The target is the cellobiose-specific IIB component of a phosphotransferase system (PTS) from Propionibacterium, possibly a single domain of it. The binder is a nanobody of 122 residues, numbered sequentially along the chain shown.

Target sequence: MLKIKLFCAAGISTAMVVRSLREAAEKRGADVQIESGPVSALDHEDKGDIDVALLGPQIAYELDHAREVLEPKGIKVAAIPMTDYGLVRGDAILELALGLTQSA

Starting nanobody sequence: QVQLQESGGGLVQAGGSLRLSCAASGNIFNIVNDGWYRQAPGKERELVAGILDGDGPFYADSVKGRFTISRDNAKNTVYLQMNSLKPEDTAVYYCAVWKLLSSEDEPFRLYWGQGTQVTVSS

Modelled complex:
């Protein structure tokens, strides 16, 4: 089970994206767990808590900080492209997350 | 149903300005996440500016400092002020909104305008 966490400013957009992500995972039979949290939770993730951290476009400026804190813990980090987030493209966002875990 | 009507597109020389408008009408309850998208020939539609959850605006890097999105809530109209236009800004510009629905099967729906052509000549 791959654990994916979306870090955003709280709001309706986050709930929409999380729902779309879960629907995409279910449709393709992916064994994933999807949750969301505030940007402040970045500093509290420990090794093994999550496998992939996705940053919403509202907090993309935190990408360098998120990598500095999370990558030493074995957590893969990426920012969600603005278009995929705005169009709530759960399939594309899931592919982004899965692609991070398939690297060398 | 939500109807979105774009206006303000046209032909302009490089360095010029245009202001796009997107007026929303119909059942405009629970409209969220206003955005301007563009699609150049042979390219996919991309978000250039958005207002998410009523938060401050967000811009693609290619338009930052040149484009400004704003919303007039009294008129249910979203604007895109485009300054310092470049030939690479040539595209069909679409406005889009999400509407929250009362359906468990379809809790939100995306609505598009018809698009307005912006052509920037050198």
């Amino acid at each position: 089970m791959l654990k994916i966490k979306l870090f955003c400013a709280a709001g309706i957009s986050t709930a929409m994206v999380v729902r779309s992500l879960r629907e995409a995972a279910e449709k393709r039979g992916a064994d994933v767990q999807i949750e969301s949290g505030p940007v402040s939770a970045l500093d509290h993730e420990d090794k093994g808590d999550i496998d992939v951290a996705l940053l919403g476009p509202q907090i993309a400026y935190e990408l360098d900080h998120a990598r500095e804190v999370l990558e030493p813990k074995g957590i893969k980090v990426a920012a969600i492209p603005m278009t995929d987030y705005g169009l709530v493209r759960g399939d594309a966002i899931l592919e982004l997350a899965l692609g991070l875990t398939q690297s060398a | 149903q939500v109807q979105l009507q774009e206006s303000g597109g046209g032909l302009v020389q490089a360095g010029g300005s245009l202001r796009l408008s997107c007026a929303a009408s119909g059942n405009i309850f629970n409209i969220v996440n206003d955005g301007w998208y563009r699609q150049a020939p042979g390219k996919e539609r991309e978000l250039v500016a958005g207002i998410l959850d009523g938060d401050g605006p967000f811009y693609a890097d290619s338009v930052k400092g040149r484009f400004t999105i704003s919303r007039d809530n009294a008129k249910n109209t979203v604007y895109l002020q485009m300054n310092s236009l470049k030939p690479e800004d040539t595209a069909v510009y679409y406005c889009a909104v999400w509407k929250l629905l009362s359906s468990e099967d379809e809790p939100f729906r995306l609505y598009w305008g018809q698009g307005t052509q912006v052509t920037v000549s050198s």

Structures and outcomes alike are computed, not measured: a model generates each interface, and scoring that interface predicts the effect on binding.

In the starting model, the nanobody covers a largely nonpolar target surface with a few polar points. Trp98 and Phe108, both in CDR3, form the center of the contact. Trp98 lies against target residues Met16, Leu87 and Val88 and hydrogen-bonds to the backbone of Gly86, while Phe108 covers Met16, Arg19 and Val88. Also in CDR3, Leu100 meets Ile12, Pro107 rests on Arg19, and the backbone of Glu104 hydrogen-bonds to Arg19.

In CDR2, Asp53 reaches the target segment Gly11 to Ser13, with hydrogen bonds to the backbone of Ile12 and Ser13 and to the Ser13 side chain. Leu52 touches Gln58 and Tyr85, and Phe58 covers Met82. Asn33 of CDR1 hydrogen-bonds to Ser13. The framework takes part as well: Tyr37 contacts Leu87 and hydrogen-bonds to the backbone of Gly86, Leu47 sits on Met82 and Thr83 with a backbone hydrogen bond to Thr83, and Trp112 meets Leu87. This starting design is the first incumbent.

## Trial 1: aspartate 53 to histidine, phenylalanine 108 to serine

With aspartate 53 to histidine and phenylalanine 108 to serine, binding is predicted to weaken greatly, and the incumbent stays. In the incumbent, Asp53 hydrogen-bonds around target residues Ile12 and Ser13, and Phe108 covers Met16, Arg19 and Val88. The model finds no reliable placement for the double mutant, so its new contacts cannot be read. The pair removes an acidic group and a large aromatic one together, which may explain the loss, but the trial cannot divide the cost between them.

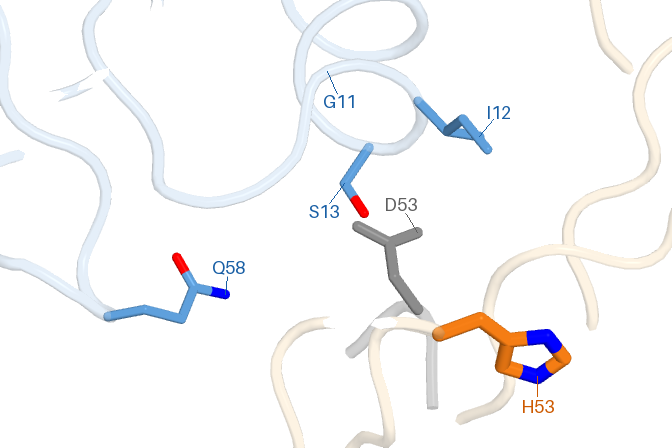
Aspartate 53 to histidine near target residues Gly11, Ile12, Ser13 and Gln58, with the old side chain in gray, the new one in orange and the target's residues in blue. Each close-up shows one of several predicted models, with close polar atoms joined by dashes; the text counts only contacts that most of the models share.

## Trial 2: leucine 52 to alanine, phenylalanine 108 to tyrosine

Binding-wise, the variant with leucine 52 to alanine and phenylalanine 108 to tyrosine is predicted to be severely impaired; the incumbent is kept. Leu52, in CDR2, normally contacts target residues Gln58 and Tyr85, and alanine offers much less nonpolar surface there. Tyrosine keeps the aromatic ring of Phe108 but adds a polar hydroxyl beside Met16 and Val88. Either change could plausibly hurt. The modelled pose is not dependable, and the trial does not show which mutation matters more.

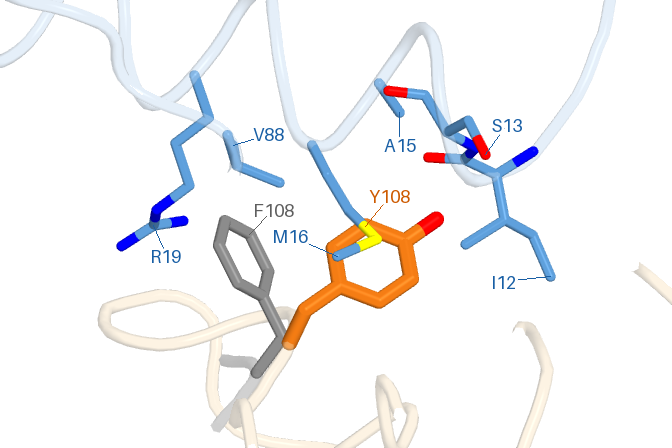
Phenylalanine 108 to tyrosine, laid onto the earlier design's pose, with target residues Ile12, Ser13, Ala15, Met16, Arg19 and Val88.

## Trial 3: leucine 52 to glutamate, phenylalanine 108 to valine

The predicted affinity for the target of the variant with leucine 52 to glutamate and phenylalanine 108 to valine is greatly decreased, so the incumbent stands. Glutamate puts a negative charge where Leu52 makes nonpolar contact with target residues Gln58 and Tyr85. Valine remains nonpolar at position 108 but is much smaller than phenylalanine, and probably covers less of Met16, Arg19 and Val88. The model again gives no trustworthy arrangement, and the two effects cannot be separated here.

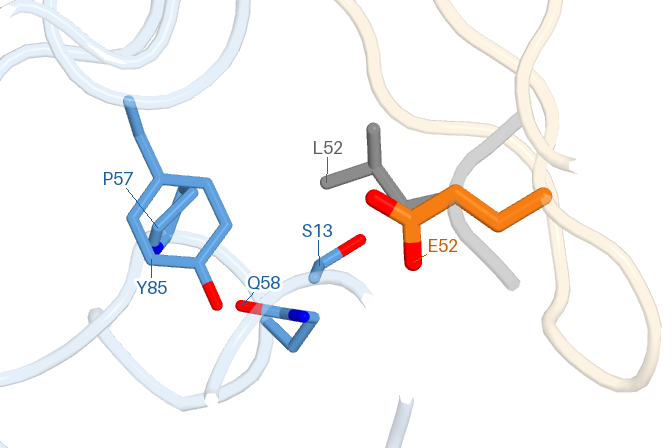
Leucine 52 to glutamate, laid onto the earlier design's pose, with target residues Ser13, Pro57, Gln58 and Tyr85.

## Trial 4: leucine 110 to tyrosine

Carrying leucine 110 to tyrosine, the binder is predicted to bind far worse than the incumbent, which remains in place. Leu110 lies at the end of CDR3 and makes only marginal contact with target residue Leu87, so little direct contact is at stake. The replacement is larger and carries a hydroxyl, and it may fit poorly beside this nonpolar part of the interface. That is only an inference, because the variant's pose is too uncertain to show what changes.

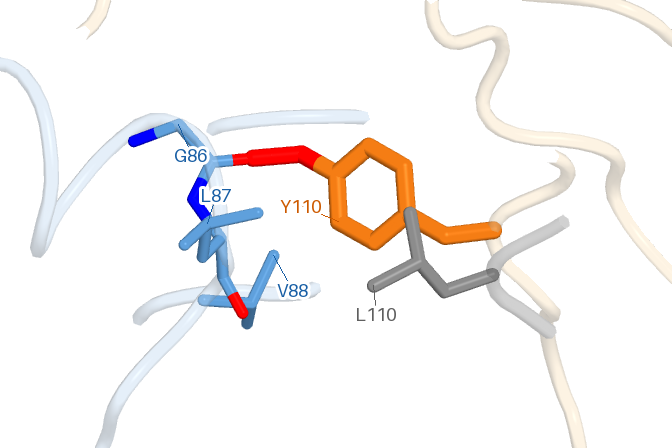
Leucine 110 to tyrosine, with target residues Gly86, Leu87 and Val88.

## Trial 5: tyrosine 59 to glutamate

Tyrosine 59 to glutamate is predicted to be neutral for binding, and the incumbent is retained. Tyr59 is in CDR2, at the margin of the interface, where it only grazes target residue Met82. Glutamate does the same. A change from a large aromatic side chain to a charged one is drastic in itself, but here it probably matters little because neither residue has a substantial contact to lose or gain.

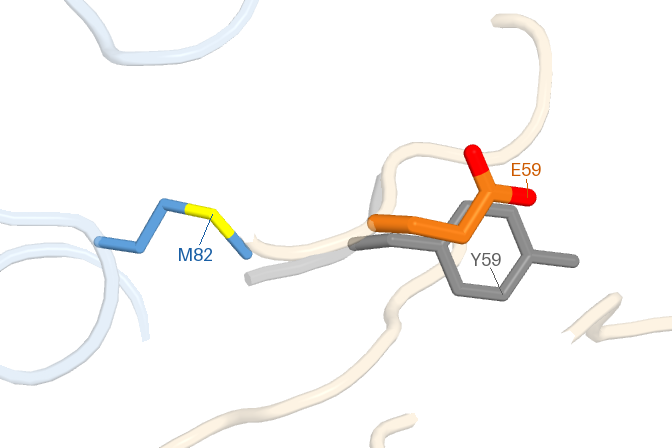
Tyrosine 59 to glutamate, with target residue Met82.

## Trial 6: phenylalanine 108 to valine

With phenylalanine 108 to valine as the only mutation, binding is predicted to weaken greatly, and the incumbent stays. Phe108 spans target residues Met16, Arg19 and Val88; the model cannot place the valine variant with confidence. Valine keeps the nonpolar character but loses the ring and much of the size, so the likely inference is that bulk matters at this position. This single mutation also clarifies Trial 3: valine alone is enough for a large predicted loss, which leaves the contribution of glutamate 52 unknown.

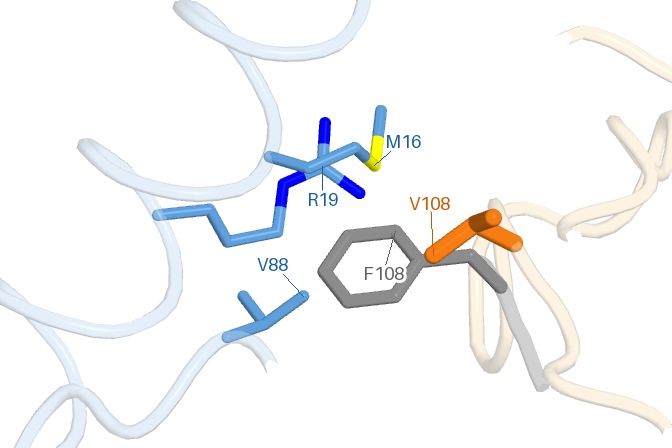
Phenylalanine 108 to valine, with target residues Met16, Arg19 and Val88.

## Trial 7: asparagine 33 to tyrosine, phenylalanine 108 to leucine

Binding-wise, the variant with asparagine 33 to tyrosine and phenylalanine 108 to leucine is predicted to be severely impaired, leaving the incumbent unchanged. Asn33, in CDR1, is a compact polar residue that hydrogen-bonds to target residue Ser13; tyrosine is much bulkier. Leucine at 108 is nonpolar but lacks the aromatic ring that covers Met16, Arg19 and Val88. The loss may reflect poorer filling at 108, as with valine, but the trial does not isolate it, and the pose is unreliable.

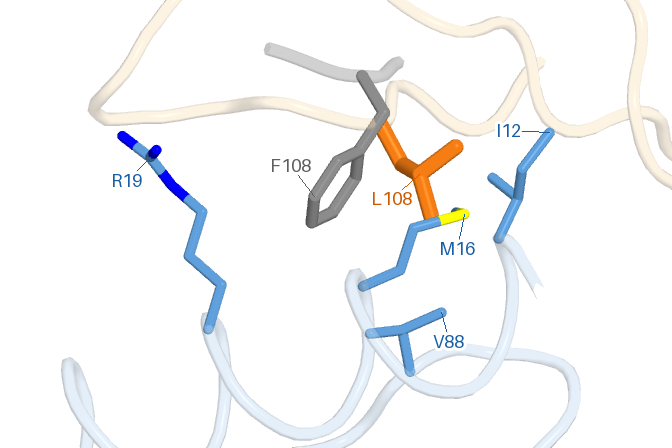
Phenylalanine 108 to leucine, laid onto the earlier design's pose, with target residues Ile12, Met16, Arg19 and Val88.

## Trial 8: aspartate 53 to glutamate

The predicted affinity for the target of the variant with aspartate 53 to glutamate is maintained, and the incumbent is not replaced. The contacts nevertheless change considerably. Asp53 touches target residues Gly11, Ile12 and Ser13 and hydrogen-bonds to the last two; Glu53 is modelled with contact to Ile12 alone and none of those hydrogen bonds. Glutamate is longer but keeps the negative charge, which may be what preserves binding. The listed contacts by themselves would suggest a loss, so they do not fully account for this result.

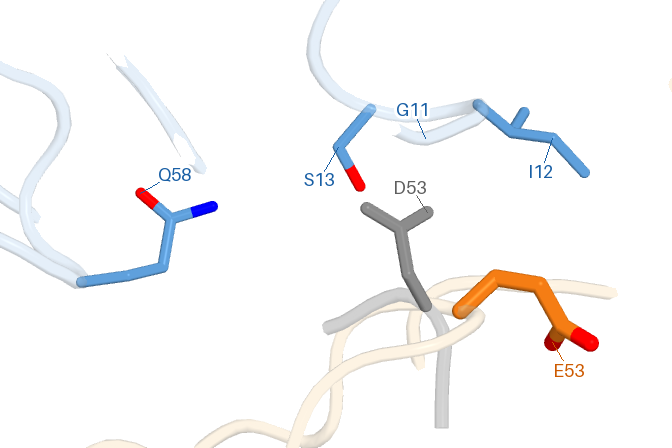
Aspartate 53 to glutamate, with target residues Gly11, Ile12, Ser13 and Gln58.

## Trial 9: aspartate 55 to tryptophan, glutamate 104 to aspartate

Carrying aspartate 55 to tryptophan and glutamate 104 to aspartate, the binder is predicted to bind like the incumbent, which is kept. In CDR2, Asp55 has only a glancing contact with target residue Ala9, whereas Trp55 lies firmly against it. In CDR3, residue 104 hydrogen-bonds to Arg19 through its backbone, and that bond survives the change to the shorter acidic residue. Alanine is small, so the added tryptophan contact may be worth little. Opposing effects of the two mutations could also cancel.

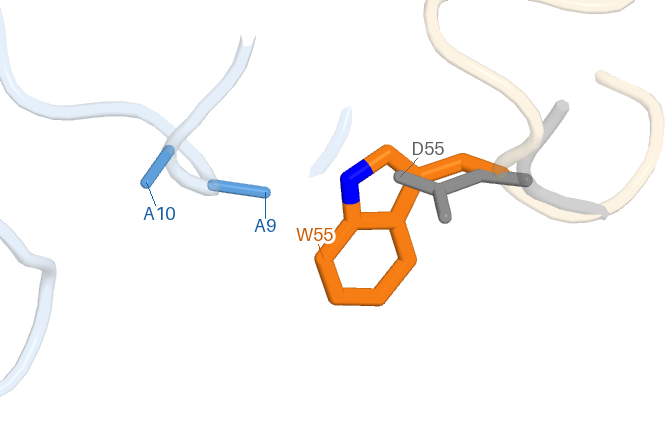
Aspartate 55 to tryptophan, with target residues Ala9 and Ala10.

## Trial 10: aspartate 53 to serine, tryptophan 98 to isoleucine

Aspartate 53 to serine together with tryptophan 98 to isoleucine is predicted to be highly unfavorable for binding, and the incumbent remains. Serine is polar but uncharged, so it cannot replace the acidic group of Asp53 near target residues Ile12 and Ser13. Isoleucine is nonpolar but smaller than Trp98, and its side chain cannot make the hydrogen bond to the backbone of Gly86. Both losses are plausible contributors. With no dependable pose, their shares remain unknown.

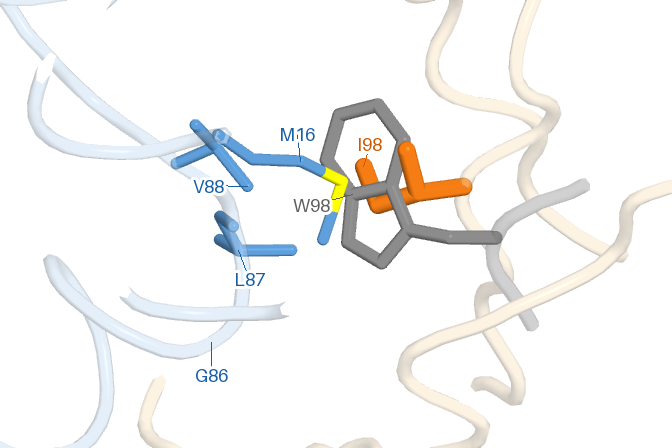
Tryptophan 98 to isoleucine, with target residues Met16, Gly86, Leu87 and Val88.

## Trial 11: aspartate 105 to tryptophan

With aspartate 105 to tryptophan, binding is predicted to hold steady, so the incumbent does not change. Asp105, in CDR3, sits at the fringe of the interface and has only a slight contact with target residue Arg19. Trp105 has no lasting contact with the target at all. Elsewhere, Asp53 exchanges its contact with Gly11 for one with neighboring Ala10, a small shift. The likely reading is that position 105 contributes little, whether its side chain is acidic or aromatic.

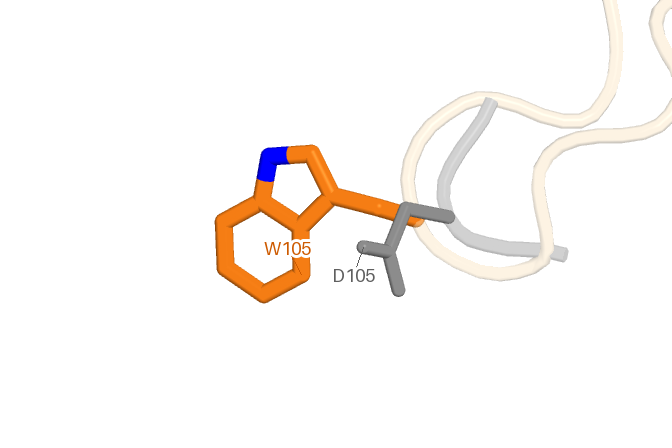
Aspartate 105 to tryptophan, with no target residue close enough to be drawn.

## Trial 12: phenylalanine 58 to histidine, phenylalanine 108 to glutamine

Binding-wise, the variant with phenylalanine 58 to histidine and phenylalanine 108 to glutamine is predicted to be severely impaired, and the incumbent stays. Phe58, in CDR2, covers target residue Met82, and histidine is a smaller, more polar ring. Glutamine at 108 puts a polar side chain against Met16 and Val88, which may be the poorer match of the two. The model offers no reliable pose, however, and the joint result does not say how histidine 58 would fare alone.

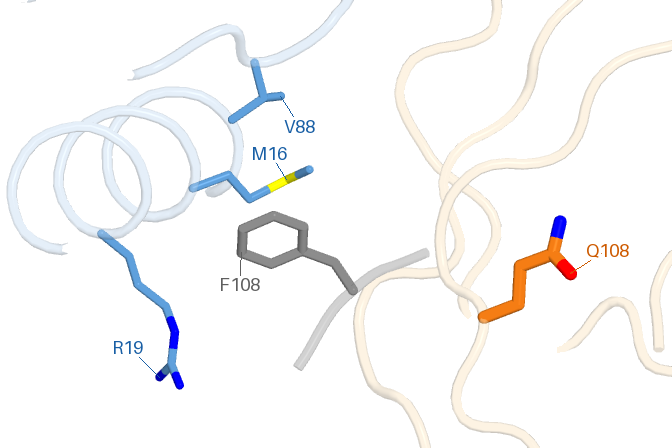
Phenylalanine 108 to glutamine, laid onto the earlier design's pose, with target residues Met16, Arg19 and Val88.

## Trial 13: tryptophan 98 to leucine

The predicted affinity for the target of the variant with tryptophan 98 to leucine is decreased, clearly though not drastically, and the incumbent is kept. Leu98 still touches target residues Met16 and Val88 but loses Leu87 and the hydrogen bond to the backbone of Gly86. Its neighbors partly compensate: Asn33 now hydrogen-bonds to the Gly86 backbone, Leu100 reaches Met16 and Leu110 meets Leu87. Tyr37 and Asp53 each lose a hydrogen bond, to the Gly86 backbone and to Ser13 respectively. The smaller, nonaromatic side chain probably cannot do all that tryptophan does.

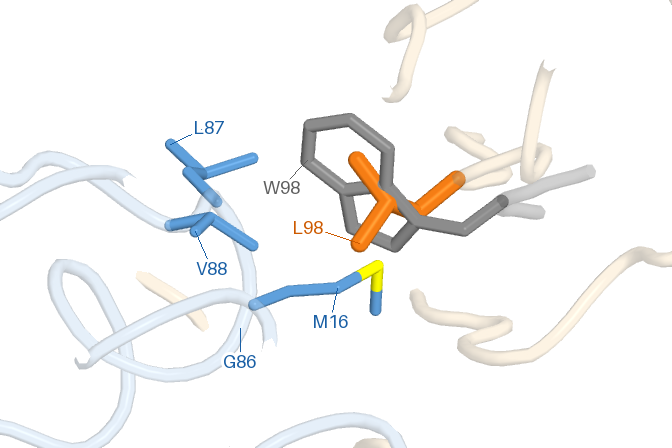
Tryptophan 98 to leucine, with target residues Met16, Gly86, Leu87 and Val88.

## Trial 14: glycine 56 to glutamate, phenylalanine 58 to serine

Carrying glycine 56 to glutamate and phenylalanine 58 to serine, the binder is predicted to bind better than the incumbent. Both mutations are carried forward in a new incumbent. The contacts do not explain the gain. Neither Gly56 nor Glu56 has a lasting contact with the target, Ser58 still touches target residue Met82 despite being much smaller than phenylalanine, and Asp53 loses its contact with Ile12. The improvement belongs to the pair, and nothing here assigns it to either mutation.

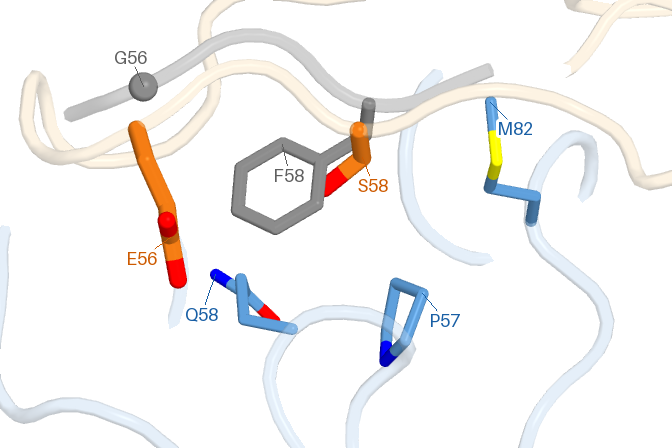
Glycine 56 to glutamate and phenylalanine 58 to serine, with target residues Pro57, Gln58 and Met82.

## Trial 15: serine 58 to valine

Serine 58 to valine is predicted to be favorable for binding, and the variant becomes the incumbent, with Glu56 and Val58 both in place. Where Ser58 touches only target residue Met82, Val58 also reaches Pro57 and Gln58. Valine is larger than serine and nonpolar, so it probably suits the surface around Met82 and Pro57 better. Farther away, in CDR3, Glu104 gains a salt bridge with Arg19, which may also help.

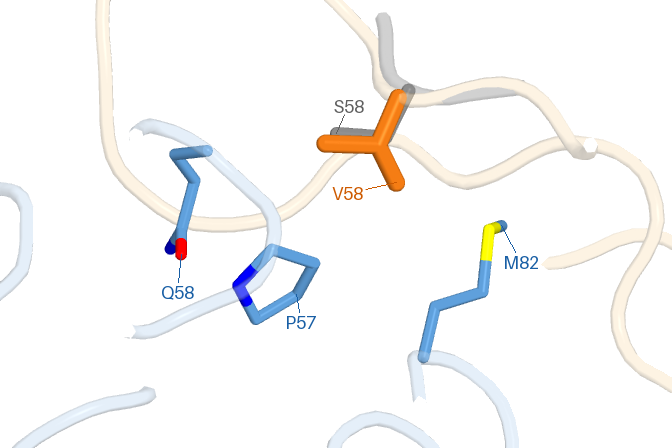
Serine 58 to valine, with target residues Pro57, Gln58 and Met82.

## Trial 16: aspartate 53 to isoleucine

With aspartate 53 to isoleucine, binding is predicted to weaken greatly, and the incumbent with Glu56 and Val58 stays. In that incumbent, Asp53 touches target residues Gly11 and Ser13 and hydrogen-bonds to the backbone of Ile12, Ser13 and Thr14 and to the Ser13 side chain. Ile53 instead meets Ile12 and keeps only a hydrogen bond from its own backbone to Ser13. The salt bridge between Glu104 and Arg19 also disappears. A nonpolar side chain probably cannot stand in for the acidic group here, whereas glutamate, tried on the starting design, is tolerated.

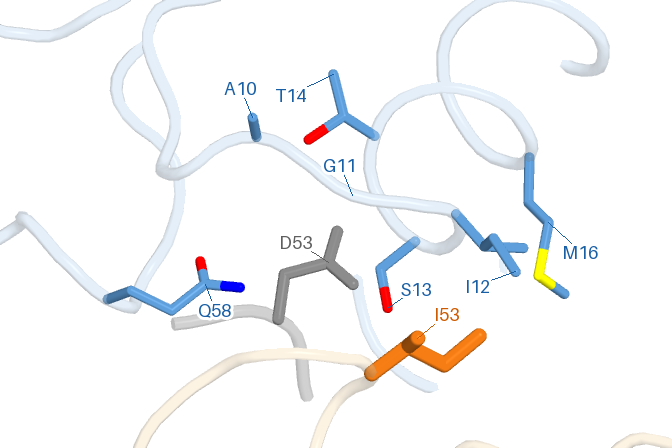
Aspartate 53 to isoleucine, with target residues Ala10, Gly11, Ile12, Ser13, Thr14, Met16 and Gln58.

## Trial 17: valine 58 to arginine, leucine 110 to proline

Binding-wise, the variant with valine 58 to arginine and leucine 110 to proline is predicted to be severely impaired, and the incumbent is retained. Arginine brings a long, positively charged side chain to the place where Val58 makes compact contact with target residues Pro57, Gln58 and Met82. Proline restricts the backbone at position 110, beside Leu87. Either could be disruptive, but the pose is not dependable and the trial does not separate them.

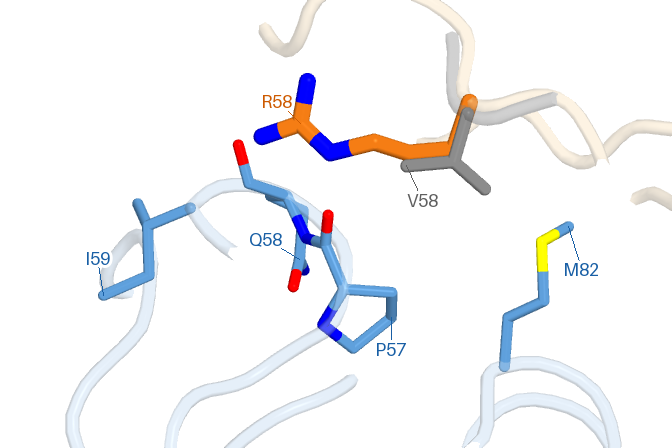
Valine 58 to arginine, laid onto the earlier design's pose, with target residues Pro57, Gln58, Ile59 and Met82.

## Trial 18: aspartate 53 to threonine, leucine 100 to valine

The predicted affinity for the target of the variant with aspartate 53 to threonine and leucine 100 to valine is greatly decreased, so the incumbent is unchanged. Thr53 touches target residue Ile12 but has none of the hydrogen bonds that Asp53 makes to Ile12, Ser13 and Thr14. Val100, shorter than leucine, keeps Ile12 and loses Met16. Phe108 gains contact with Arg19, evidently without making up the difference. Loss of the acidic group may well contribute, but the cost is shared between two mutations in an unknown ratio.

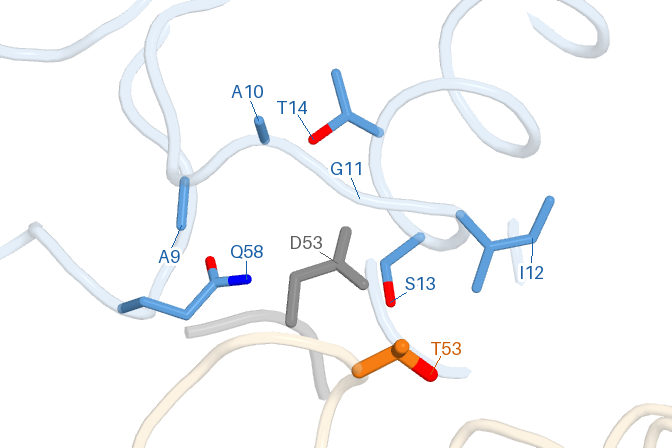
Aspartate 53 to threonine, with target residues Ala9, Ala10, Gly11, Ile12, Ser13, Thr14 and Gln58.

## The final design

The best design overall is the incumbent from Trial 15, which differs from the start by glycine 56 to glutamate and phenylalanine 58 to valine. It is predicted to bind better than the starting design, and its modelled interface is confident.

Final nanobody sequence: QVQLQESGGGLVQAGGSLRLSCAASGNIFNIVNDGWYRQAPGKERELVAGILDGDEPVYADSVKGRFTISRDNAKNTVYLQMNSLKPEDTAVYYCAVWKLLSSEDEPFRLYWGQGTQVTVSS

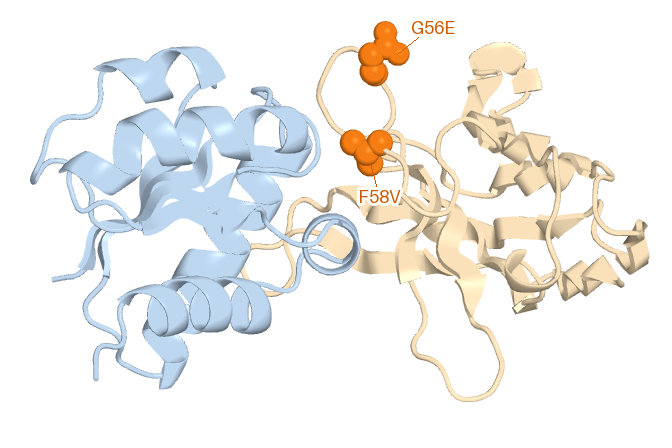
The whole final complex, with the target in pale blue, the binder in pale orange and the side chains that differ from the start as orange spheres.

## What this target wants from a binder

The predictions favor a large aromatic anchor in CDR3 against the target's Met16, Leu87 and Val88. Tryptophan serves at 98, where leucine alone is predicted to be worse. Phenylalanine serves at 108, where valine alone is predicted to be far worse. Serine, tyrosine, leucine and glutamine at 108 also appear in poor variants, but always beside a second mutation, so their own costs are less certain.

Position 53 favors an acidic side chain facing the target segment from Gly11 to Thr14. Aspartate and glutamate are predicted to be equivalent on the starting design, while isoleucine alone is strongly disfavored. Histidine, serine and threonine fit that pattern without proving it, since each is paired with another change.

Position 58 favors a compact nonpolar residue beside Met82 and Pro57: valine is predicted to beat serine. Arginine and histidine occur only in poor double mutants. Glu56 comes with the improvement, but its separate value is untested. At 110, leucine is best left alone, as tyrosine is strongly disfavored despite the slight contact there.

Positions 59 and 105 look permissive and offer little leverage. The changes tried at 55 and 104 are neutral as a pair, though keeping glutamate at 104 retains the modelled salt bridge to Arg19. The remaining contacts, from Asn33, Leu52 and Leu100, are changed only alongside other mutations, so the prudent course is to preserve them until each is tested singly.